# Shaping an antibody against ThiS

The binder covered a patch of strands on the sulfur carrier protein ThiS from Thermodesulfobacteriota, along with neighboring loops, the edge of a helix and the glycine-rich tail.

Target: MIVILNGGEVELAGAATLLSLLEGRGISPEVVVAELNGHIVPGSDFGTTALNDGDHLEVLRFVGGG

Starting antibody Fv: VH: QVQLQESGPGLVKPSETLSLTCTVSGGSLSGRIQIDGWIRQPPGKGLEWIGSILSRELTSYNPSLKSRVTISVDTSKNQFSLKMNSMTAADTAVYYCARLGKIRNEEDEFGFYLYVPYWGQGTLVTVSS VL: QSALTQPPSVSGAPGQRVAISCTGSSASISDSNYVHWYQQLPRTAPKLLIYGNDKRPSGVPDRFSGSQSGTSASLVITGLQPEDEADYFCQSWEDGSGSLVFGTGTKVTVL

In silico complex, binder last:
């Protein structure tokens, strides 16, 4: 599937959740804020938030050195 | 257009806690991601970032102030706040609230760099006994 | 904390060109981050002048321009006007400390 992540297209394999996206990138859910299709997703919901083809996702964290 | 207005006391005694509130108009604090923060300027001196809050969820603080600073959001009132404990004379400054802009970090998929497109009017806080 | 050094003052006559330097380290200014600039008129809040090294927000005249190279950035004012007399601050993000940092500030005097 293709999602729009932070304004860029990203290809994801099969079924994905917001949590699985973060875990695949080695990013802890406690350090990000996420907006899916114009709505903030609470961090406690990342594991149950399914991603679909064409979804618009904004995921941000404060940079603390790279 | 976003507008920001600081409110709170102009005088704080040494060792006491400063509490300031910023009211946001022309924009919303709910539903969408935004970044708000506080910056201060001692009289006749330069600018110092205090901290920022990413949509009531995550905070980032100036390391030199982190132990005594808390930033919070009240979306029902379109407000965010600064609490700074253990004030001293060195904390006398004009305090600005701000709405921050972001530029994506090309080397960190989720990272961003901050700049300050919207500033409040500023409020002078004097720490004196 | 200030990680960015600016000259304390620069001056020029009306119509002239002045340049303000902003010097950091590889942790604060590099090709992978951005420098921003603010104008502060006397007794007012700062105002965004340049962001993302070289971008002007709407309403900022094109006589203001910015650039970045290596560990330094520069703000240039051409066609200097009396209303340009102000303090100017650069700003970036400092890696390692995780801090938004401002420059030491430059007072521009119009002669």
């Amino acid at each position: 599937m293709i999602v729009i992540l932070n304004g860029g297209e990203v290809e994801l394999a099969g079924a994905a959740t917001l949590l699985s996206l973060l875990e695949g990138r080695g990013i802890s859910p406690e350090v990000v804020v996420a907006e899916l299709n114009g709505h903030i997703v609470p961090g406690s919901d990342f594991g149950t938030t399914a991603l679909n083809d064409g979804d618009h996702l904004e995921v941000l964290r404060f940079v603390g050195g790279g | 257009q976003v507008q920001l207005q600081e409110s709170g006391p102009g005088l704080v005694k040494p060792s006491e806690t400063l509490s300031l509130t910023c009211t946001v108009s022309g924009g919303s604090l709910s539903g969408r991601i935004q970044i708000d923060g506080w910056i201060r300027q001692p009289p006749g001196k330069g600018l110092e970032w205090i901290g920022s809050i990413l949509s009531r969820e995550l905070t980032s603080y100036n390391p030199s102030l982190k132990s005594r600073v808390t930033i919070s959001v009240d979306t029902s009132k379109n407000q965010f706040s600064l609490k700074m404990n253990s004030m001293t004379a060195a904390d006398t400054a004009v305090y600005y609230c701000a709405r921050l802009g972001k530029i994506r970090n090309e080397e960190d998929e989720f990272g961003f760099y901050l700049y300050v497109p919207y500033w409040g009017q500023g409020t002078l806080v004097t720490v004196s006994s | 904390q200030s990680a960015l050094t600016q000259p304390p003052s620069v001056s020029g006559a009306p119509g002239q060109r002045v340049a303000i330097s902003c010097t950091g380290s590889s942790a604060s200014i590099s090709d992978s981050n951005y420098v921003h600039w603010y104008q502060q008129l006397p007794r007012t809040a700062p105002k965004l002048l340049i962001y993302g090294n070289d971008k002007r927000p709407s309403g900022v005249p094109d006589r203001f321009s910015g650039s970045q190279s290596g560990t330094s950035a520069s703000l240039v004012i051409t066609g200097l006007q009396p209303e340009d007399e102000a303090d100017y601050f650069c700003q970036s993000w400092e890696d390692g400390s995780g801090s938004l940092v401002f420059g030491t500030g430059t007072k521009v005097t119009v002669l």

All structures and outcomes were computed, with each effect judged from a predicted interface rather than measured. Numbering runs sequentially along each chain. Binder residues carry VH or VL, and unprefixed residues belong to ThiS. Each step modified the working design, the best one so far.

## Step 1: VH R104I and VH G111W

VH Arg104 hydrogen-bonded to the Asn6 backbone, while VH Gly111 grazed Arg61 and Val63. The mutated binder was predicted to grip far less tightly. No reliable pose emerged, so new contacts could not be assigned. Tryptophan may have crowded a loop that needed glycine.

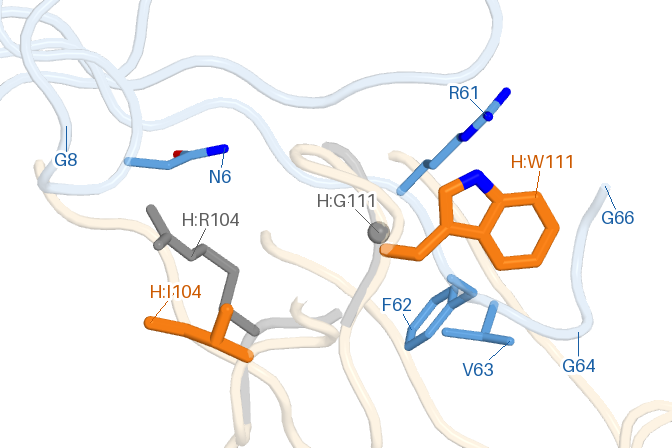
VH R104I and G111W near Asn6, Arg61 and Val63, with old side chains gray, new ones orange and target residues blue. Here and below, any dashes link polar atoms that lie close in one sampled model; the text counts only contacts that most of the models share.

## Step 2: VH R104A and VL G96F

VH Arg104 bonded to Asn6, and VL Gly96 skimmed Gly65. Modelling left the interface about as strong as before. Alanine made no lasting contact and phenylalanine gained none, suggesting that the arginine's hydrogen bond was dispensable.

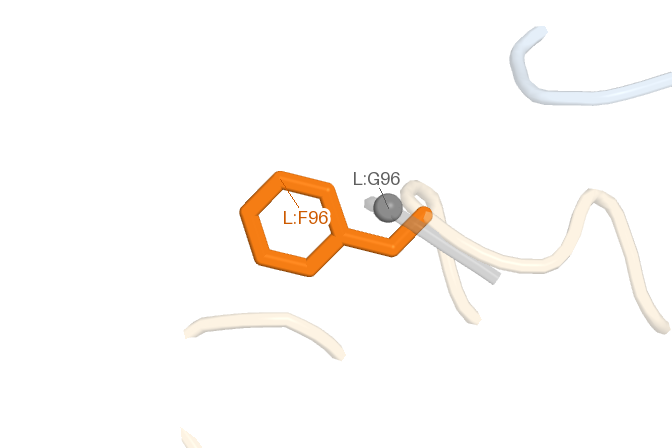
VL G96F, with no target residue close enough to draw.

## Step 3: VH S60G and VH G111K

VH Ser60 rested against Phe62, and VH Gly111 lay near Arg61 and Val63. Under these mutations, the predicted interface weakened. Both replacements made only glancing contact, and hydrogen bonds to Glu35 and Asn6 disappeared elsewhere. Lysine beside the positive Arg61 may have displaced the loop.

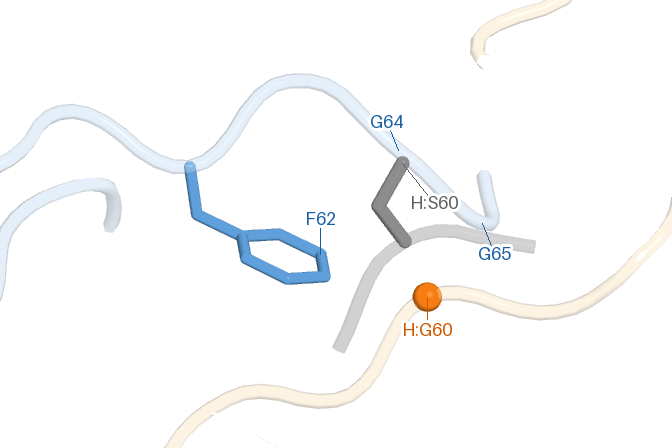
VH S60G beside Phe62, Gly64 and Gly65.

## Step 4: VH F110M and VH G111A

VH Phe110, next to the lightly engaged VH Gly111, nestled among Leu5, Leu22, Arg25, Ile27 and Val59. With both mutations, the complex was expected to be less stable. Methionine lost Leu22 and Arg25, although alanine met Val63. Either reduced packing or the loss of glycine's backbone freedom could have been responsible.

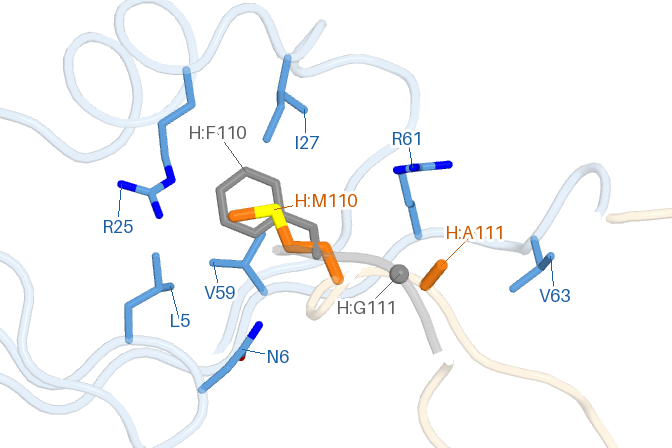
VH F110M and G111A among Leu5, Ile27, Val59 and Val63.

## Step 5: VH D108W and VH F112M

VH Asp108 formed a salt bridge with Arg61, and VH Phe112 covered Leu60, Arg61 and Phe62. The computed hold was neither tighter nor looser. Tryptophan leaned on Val63, while methionine kept the ring's partners and added a backbone hydrogen bond to Arg61, perhaps offsetting the lost bridge.

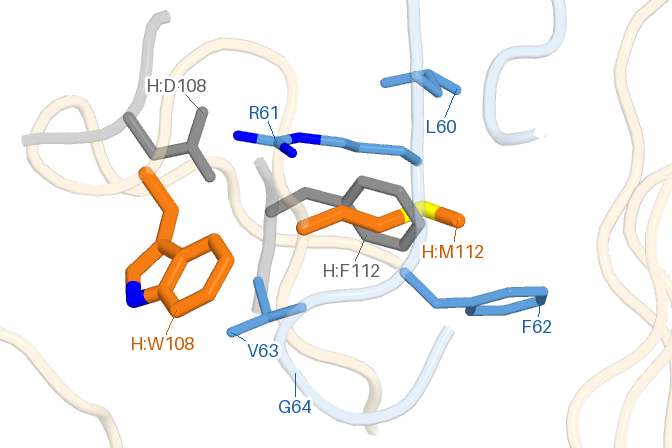
VH D108W and F112M along Leu60 through Gly64.

## Step 6: VH S55T and VH S60K

VH Ser55 brushed Val33 and Ile40, and VH Ser60 touched Phe62. This form was predicted to grip about as tightly. Threonine settled against Ile40 and lysine retained Phe62, but the salt bridge from VH Lys102 to Glu58 vanished, so gains and losses may have cancelled.

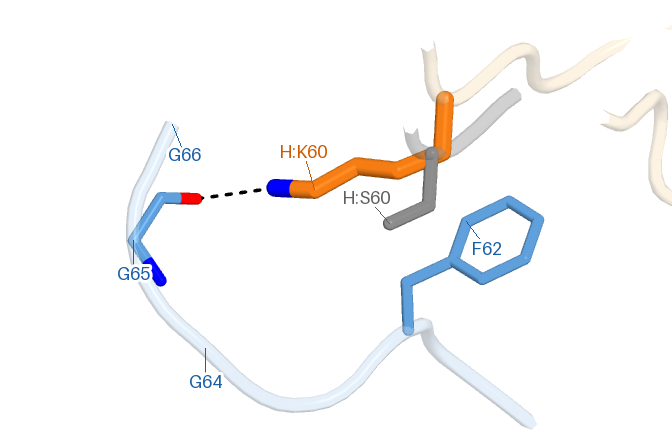
VH S60K near Phe62 and Gly64 through Gly66.

## Step 7: VH I35V and VH F110V

VH Ile35 scarcely reached Phe62, whereas VH Phe110 filled its largely hydrophobic pocket. The modelled interface kept roughly its strength. VH Val35 remained peripheral, and VH Val110 lost Leu5, Leu22 and Arg25 but kept its backbone bond to Arg61. New backbone bonds from VH Phe112 to Arg61 and Val63 possibly compensated.

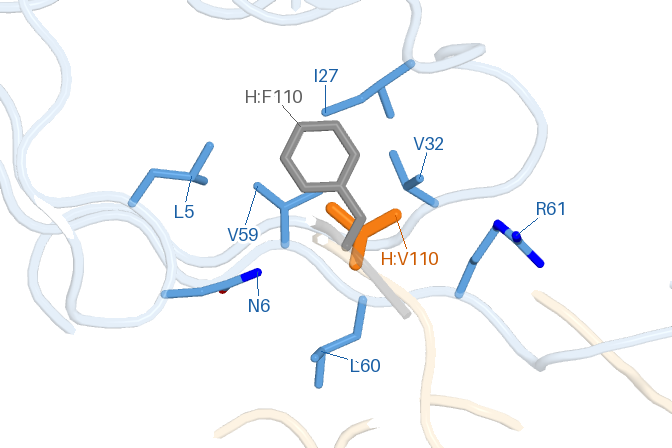
VH F110V among Leu5, Ile27, Val59 and Arg61.

## Step 8: VL D95V and VL G96L

VL Asp95 and VL Gly96 grazed Val63 and Gly65, respectively. Under these mutations, the predicted interface became neither stronger nor weaker. Valine gained a backbone hydrogen bond with Gly65, while leucine stayed marginal. A bond to a presumably flexible tail may have been worth little.

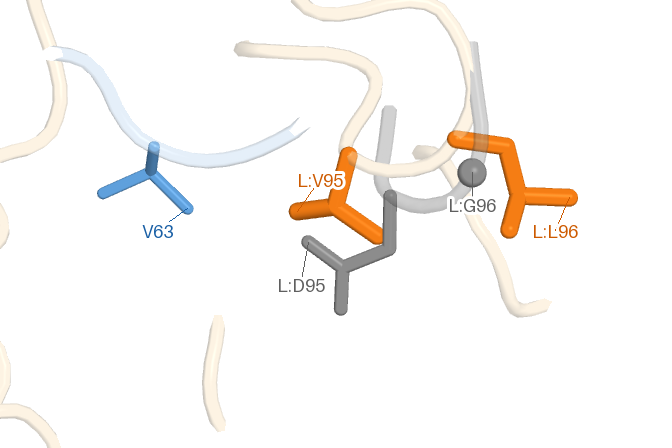
VL D95V and G96L near Val63.

## Step 9: VH L58F and VH R104L

In the still unchanged starting design, VH Leu58 lay against Val31, Val32, Val33 and Phe62, and VH Arg104 bonded to Asn6. With both mutations, the complex was expected to be more stable, and this became the working design.

Phenylalanine kept those partners and reached Glu30, while leucine rested on Asn6. The broader ring probably covered the valine-rich patch better, even as VL Trp93 released Val63, but neither mutation was tested alone.

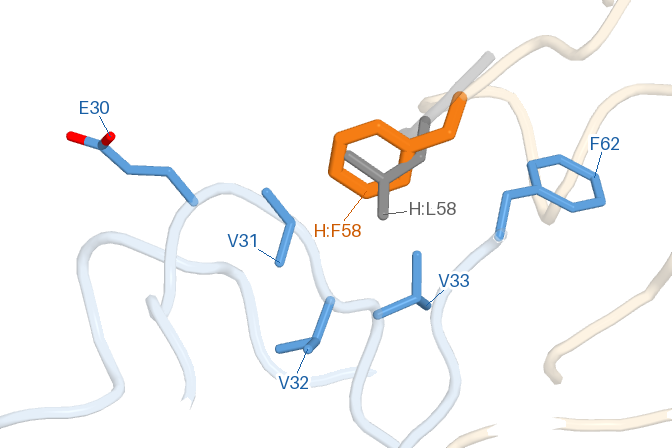
VH L58F against Glu30 through Val33 and Phe62.

## Step 10: VH L54H and VL G98S

VH Leu54 sat among Val33, Leu60, Arg61 and Phe62, and VL Gly98 skirted the tail. The computed hold became far looser. Histidine retained only Phe62, although serine bonded to the Val63 backbone. Placing a polar ring in this hydrophobic center was the likelier cause.

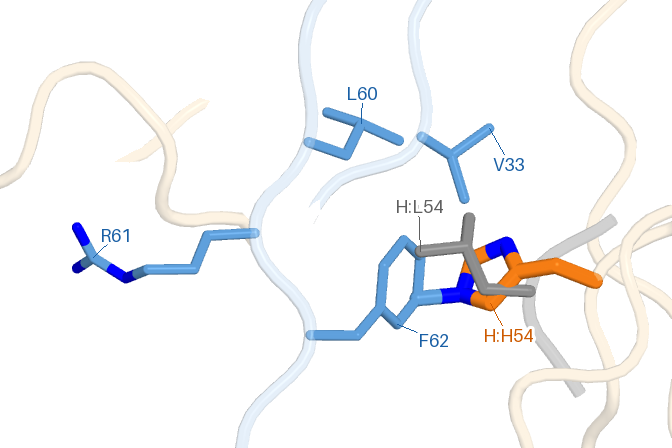
VH L54H among Val33, Leu60, Arg61 and Phe62.

## Step 11: VH S60N and VL S97T

VH Ser60 contacted Phe62, and VL Ser97 just reached Gly65. The resulting binder was predicted to grip about as tightly as the working design. Both replacements preserved those contacts, consistent with mild polar exchanges at tolerant positions.

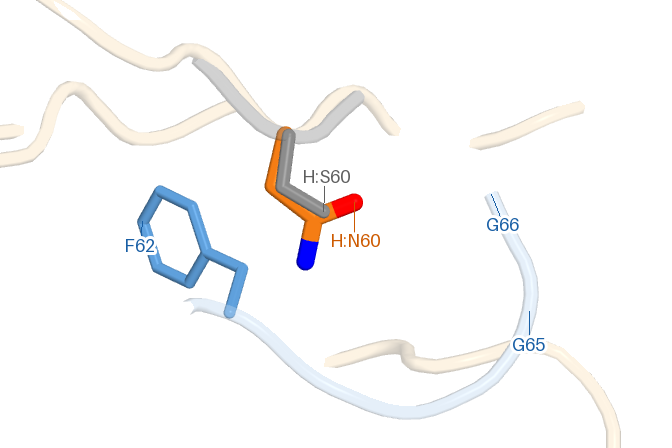
VH S60N near Phe62, Gly65 and Gly66.

## Step 12: VH D108E and VL S97T

VH Asp108 paired with Arg61, while VL Ser97 brushed Gly65. Modelling indicated a stronger interface, and both mutations entered the working design.

Glutamate, longer by one methylene, kept the salt bridge and also reached Val63. Nearby, the VH Glu109 backbone switched its bond from Asn6 to Arg61. Threonine gained nothing here or in the previous step, making glutamate the more plausible contributor.

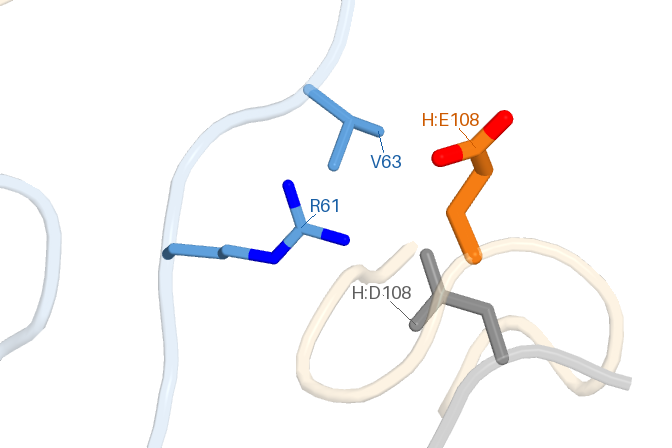
VH D108E beside Arg61 and Val63.

## Step 13: VH E57R and VH K102Y

VH Glu57 leaned on Val33, while VH Lys102 bridged to Glu58 and touched Leu60. Under these mutations, the predicted interface weakened. Arginine lost Val33, and tyrosine kept Leu60 but offered Glu58 only a hydrogen bond. Losing either the packing or the charge pair could have mattered.

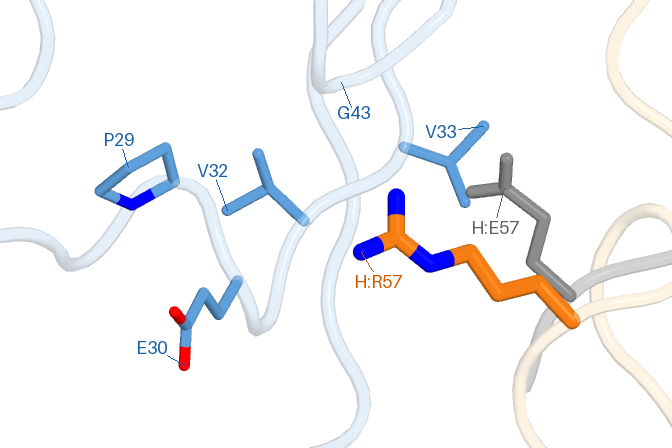
VH E57R near Glu30, Val32, Val33 and Gly43.

## Step 14: VH F58I and VL T97I

VH Phe58 spanned Glu30 through Val33 and Phe62, and VL Thr97 skimmed Gly65. With two isoleucines, the complex was expected to be less stable. VH Ile58 lost Glu30 and VL Ile97 had no persistent partner, suggesting that the ring's reach mattered.

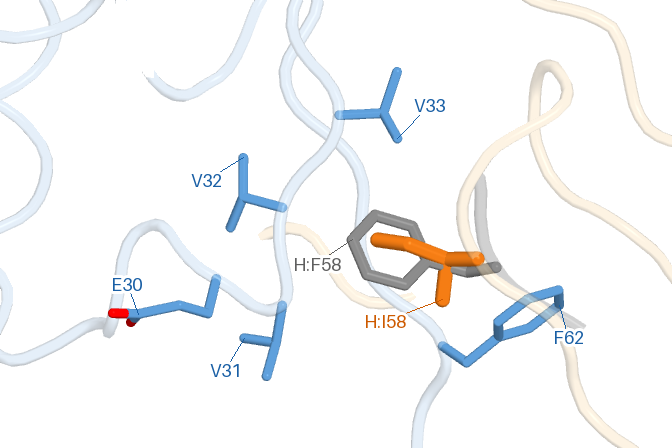
VH F58I beside Glu30 through Val33 and Phe62.

## Step 15: VH F58M and VH E109D

VH Phe58 reached Glu30, and VH Glu109 formed a salt bridge with Arg25. The computed hold loosened. Aspartate preserved the bridge, but methionine missed Glu30 and VH Glu108 slipped off Val63. This again pointed to the ring, though the shorter acid may have contributed.

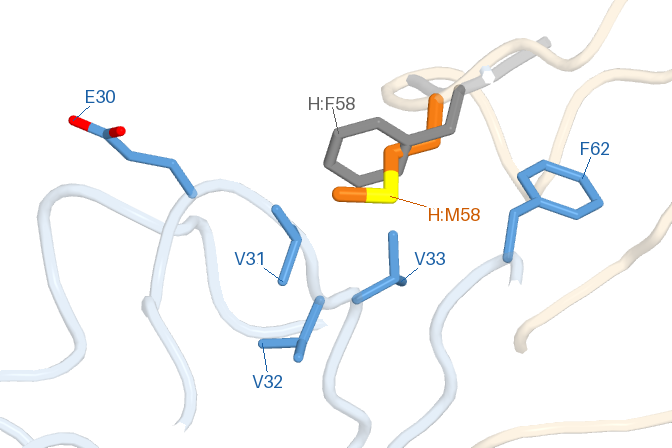
VH F58M beside Glu30 through Val33 and Phe62.

## Step 16: VH S60N and VH E107Y

VH Ser60 touched Phe62, while VH Glu107 had no regular target partner. This form was predicted to grip about as tightly. Asparagine kept Phe62 and tyrosine remained unengaged, which probably explained the lack of effect.

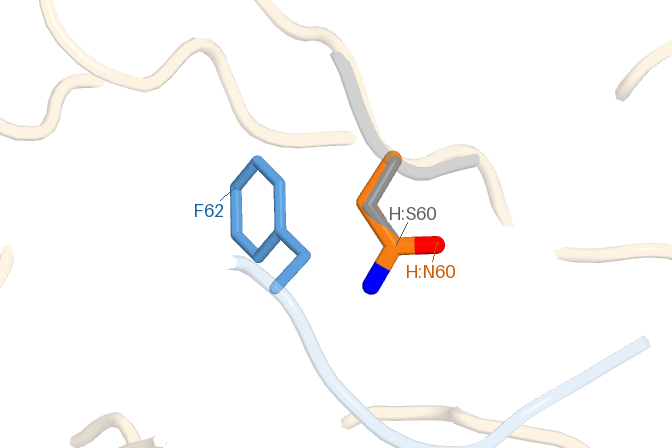
VH S60N next to Phe62.

## The final design

The best design came from step 12 and carried VH L58F, VH R104L, VH D108E and VL S97T. Its predicted interface was far better than the starting one, though modelled with only moderate confidence.

Final sequences: VH: QVQLQESGPGLVKPSETLSLTCTVSGGSLSGRIQIDGWIRQPPGKGLEWIGSILSREFTSYNPSLKSRVTISVDTSKNQFSLKMNSMTAADTAVYYCARLGKILNEEEEFGFYLYVPYWGQGTLVTVSS VL: QSALTQPPSVSGAPGQRVAISCTGSSASISDSNYVHWYQQLPRTAPKLLIYGNDKRPSGVPDRFSGSQSGTSASLVITGLQPEDEADYFCQSWEDGTGSLVFGTGTKVTVL

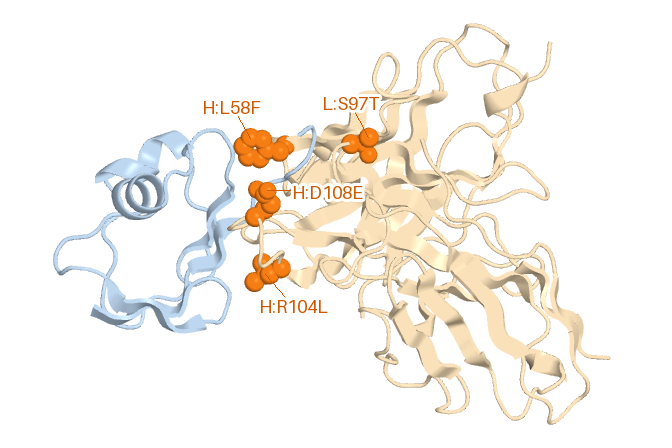
The whole final complex, with ThiS pale blue, the binder pale orange and mutated side chains as orange spheres.

## What ThiS wanted from a binder

The predictions favored a hydrophobic center over Val33, Leu60 and Phe62, built from aliphatic VH Ile33 and VH Leu54 and aromatic VH Phe58. VH Phe110 and VH Phe112 added nonpolar packing, although valine and methionine, respectively, were tolerated in paired mutations.

Around this center, the favored design matched charges: VH Arg32 with Glu35, VH Lys102 with Glu58, VH Glu109 with Arg25, and VH Glu108 with Arg61. Some bridges could be traded for other contacts, and changes facing the glycine tail offered little.

The predictions argued against histidine at VH 54, smaller side chains at VH 58, replacing VH Gly111, and combining VH E57R with VH K102Y. Because every mutation came with a partner, these single-position preferences remained inferences.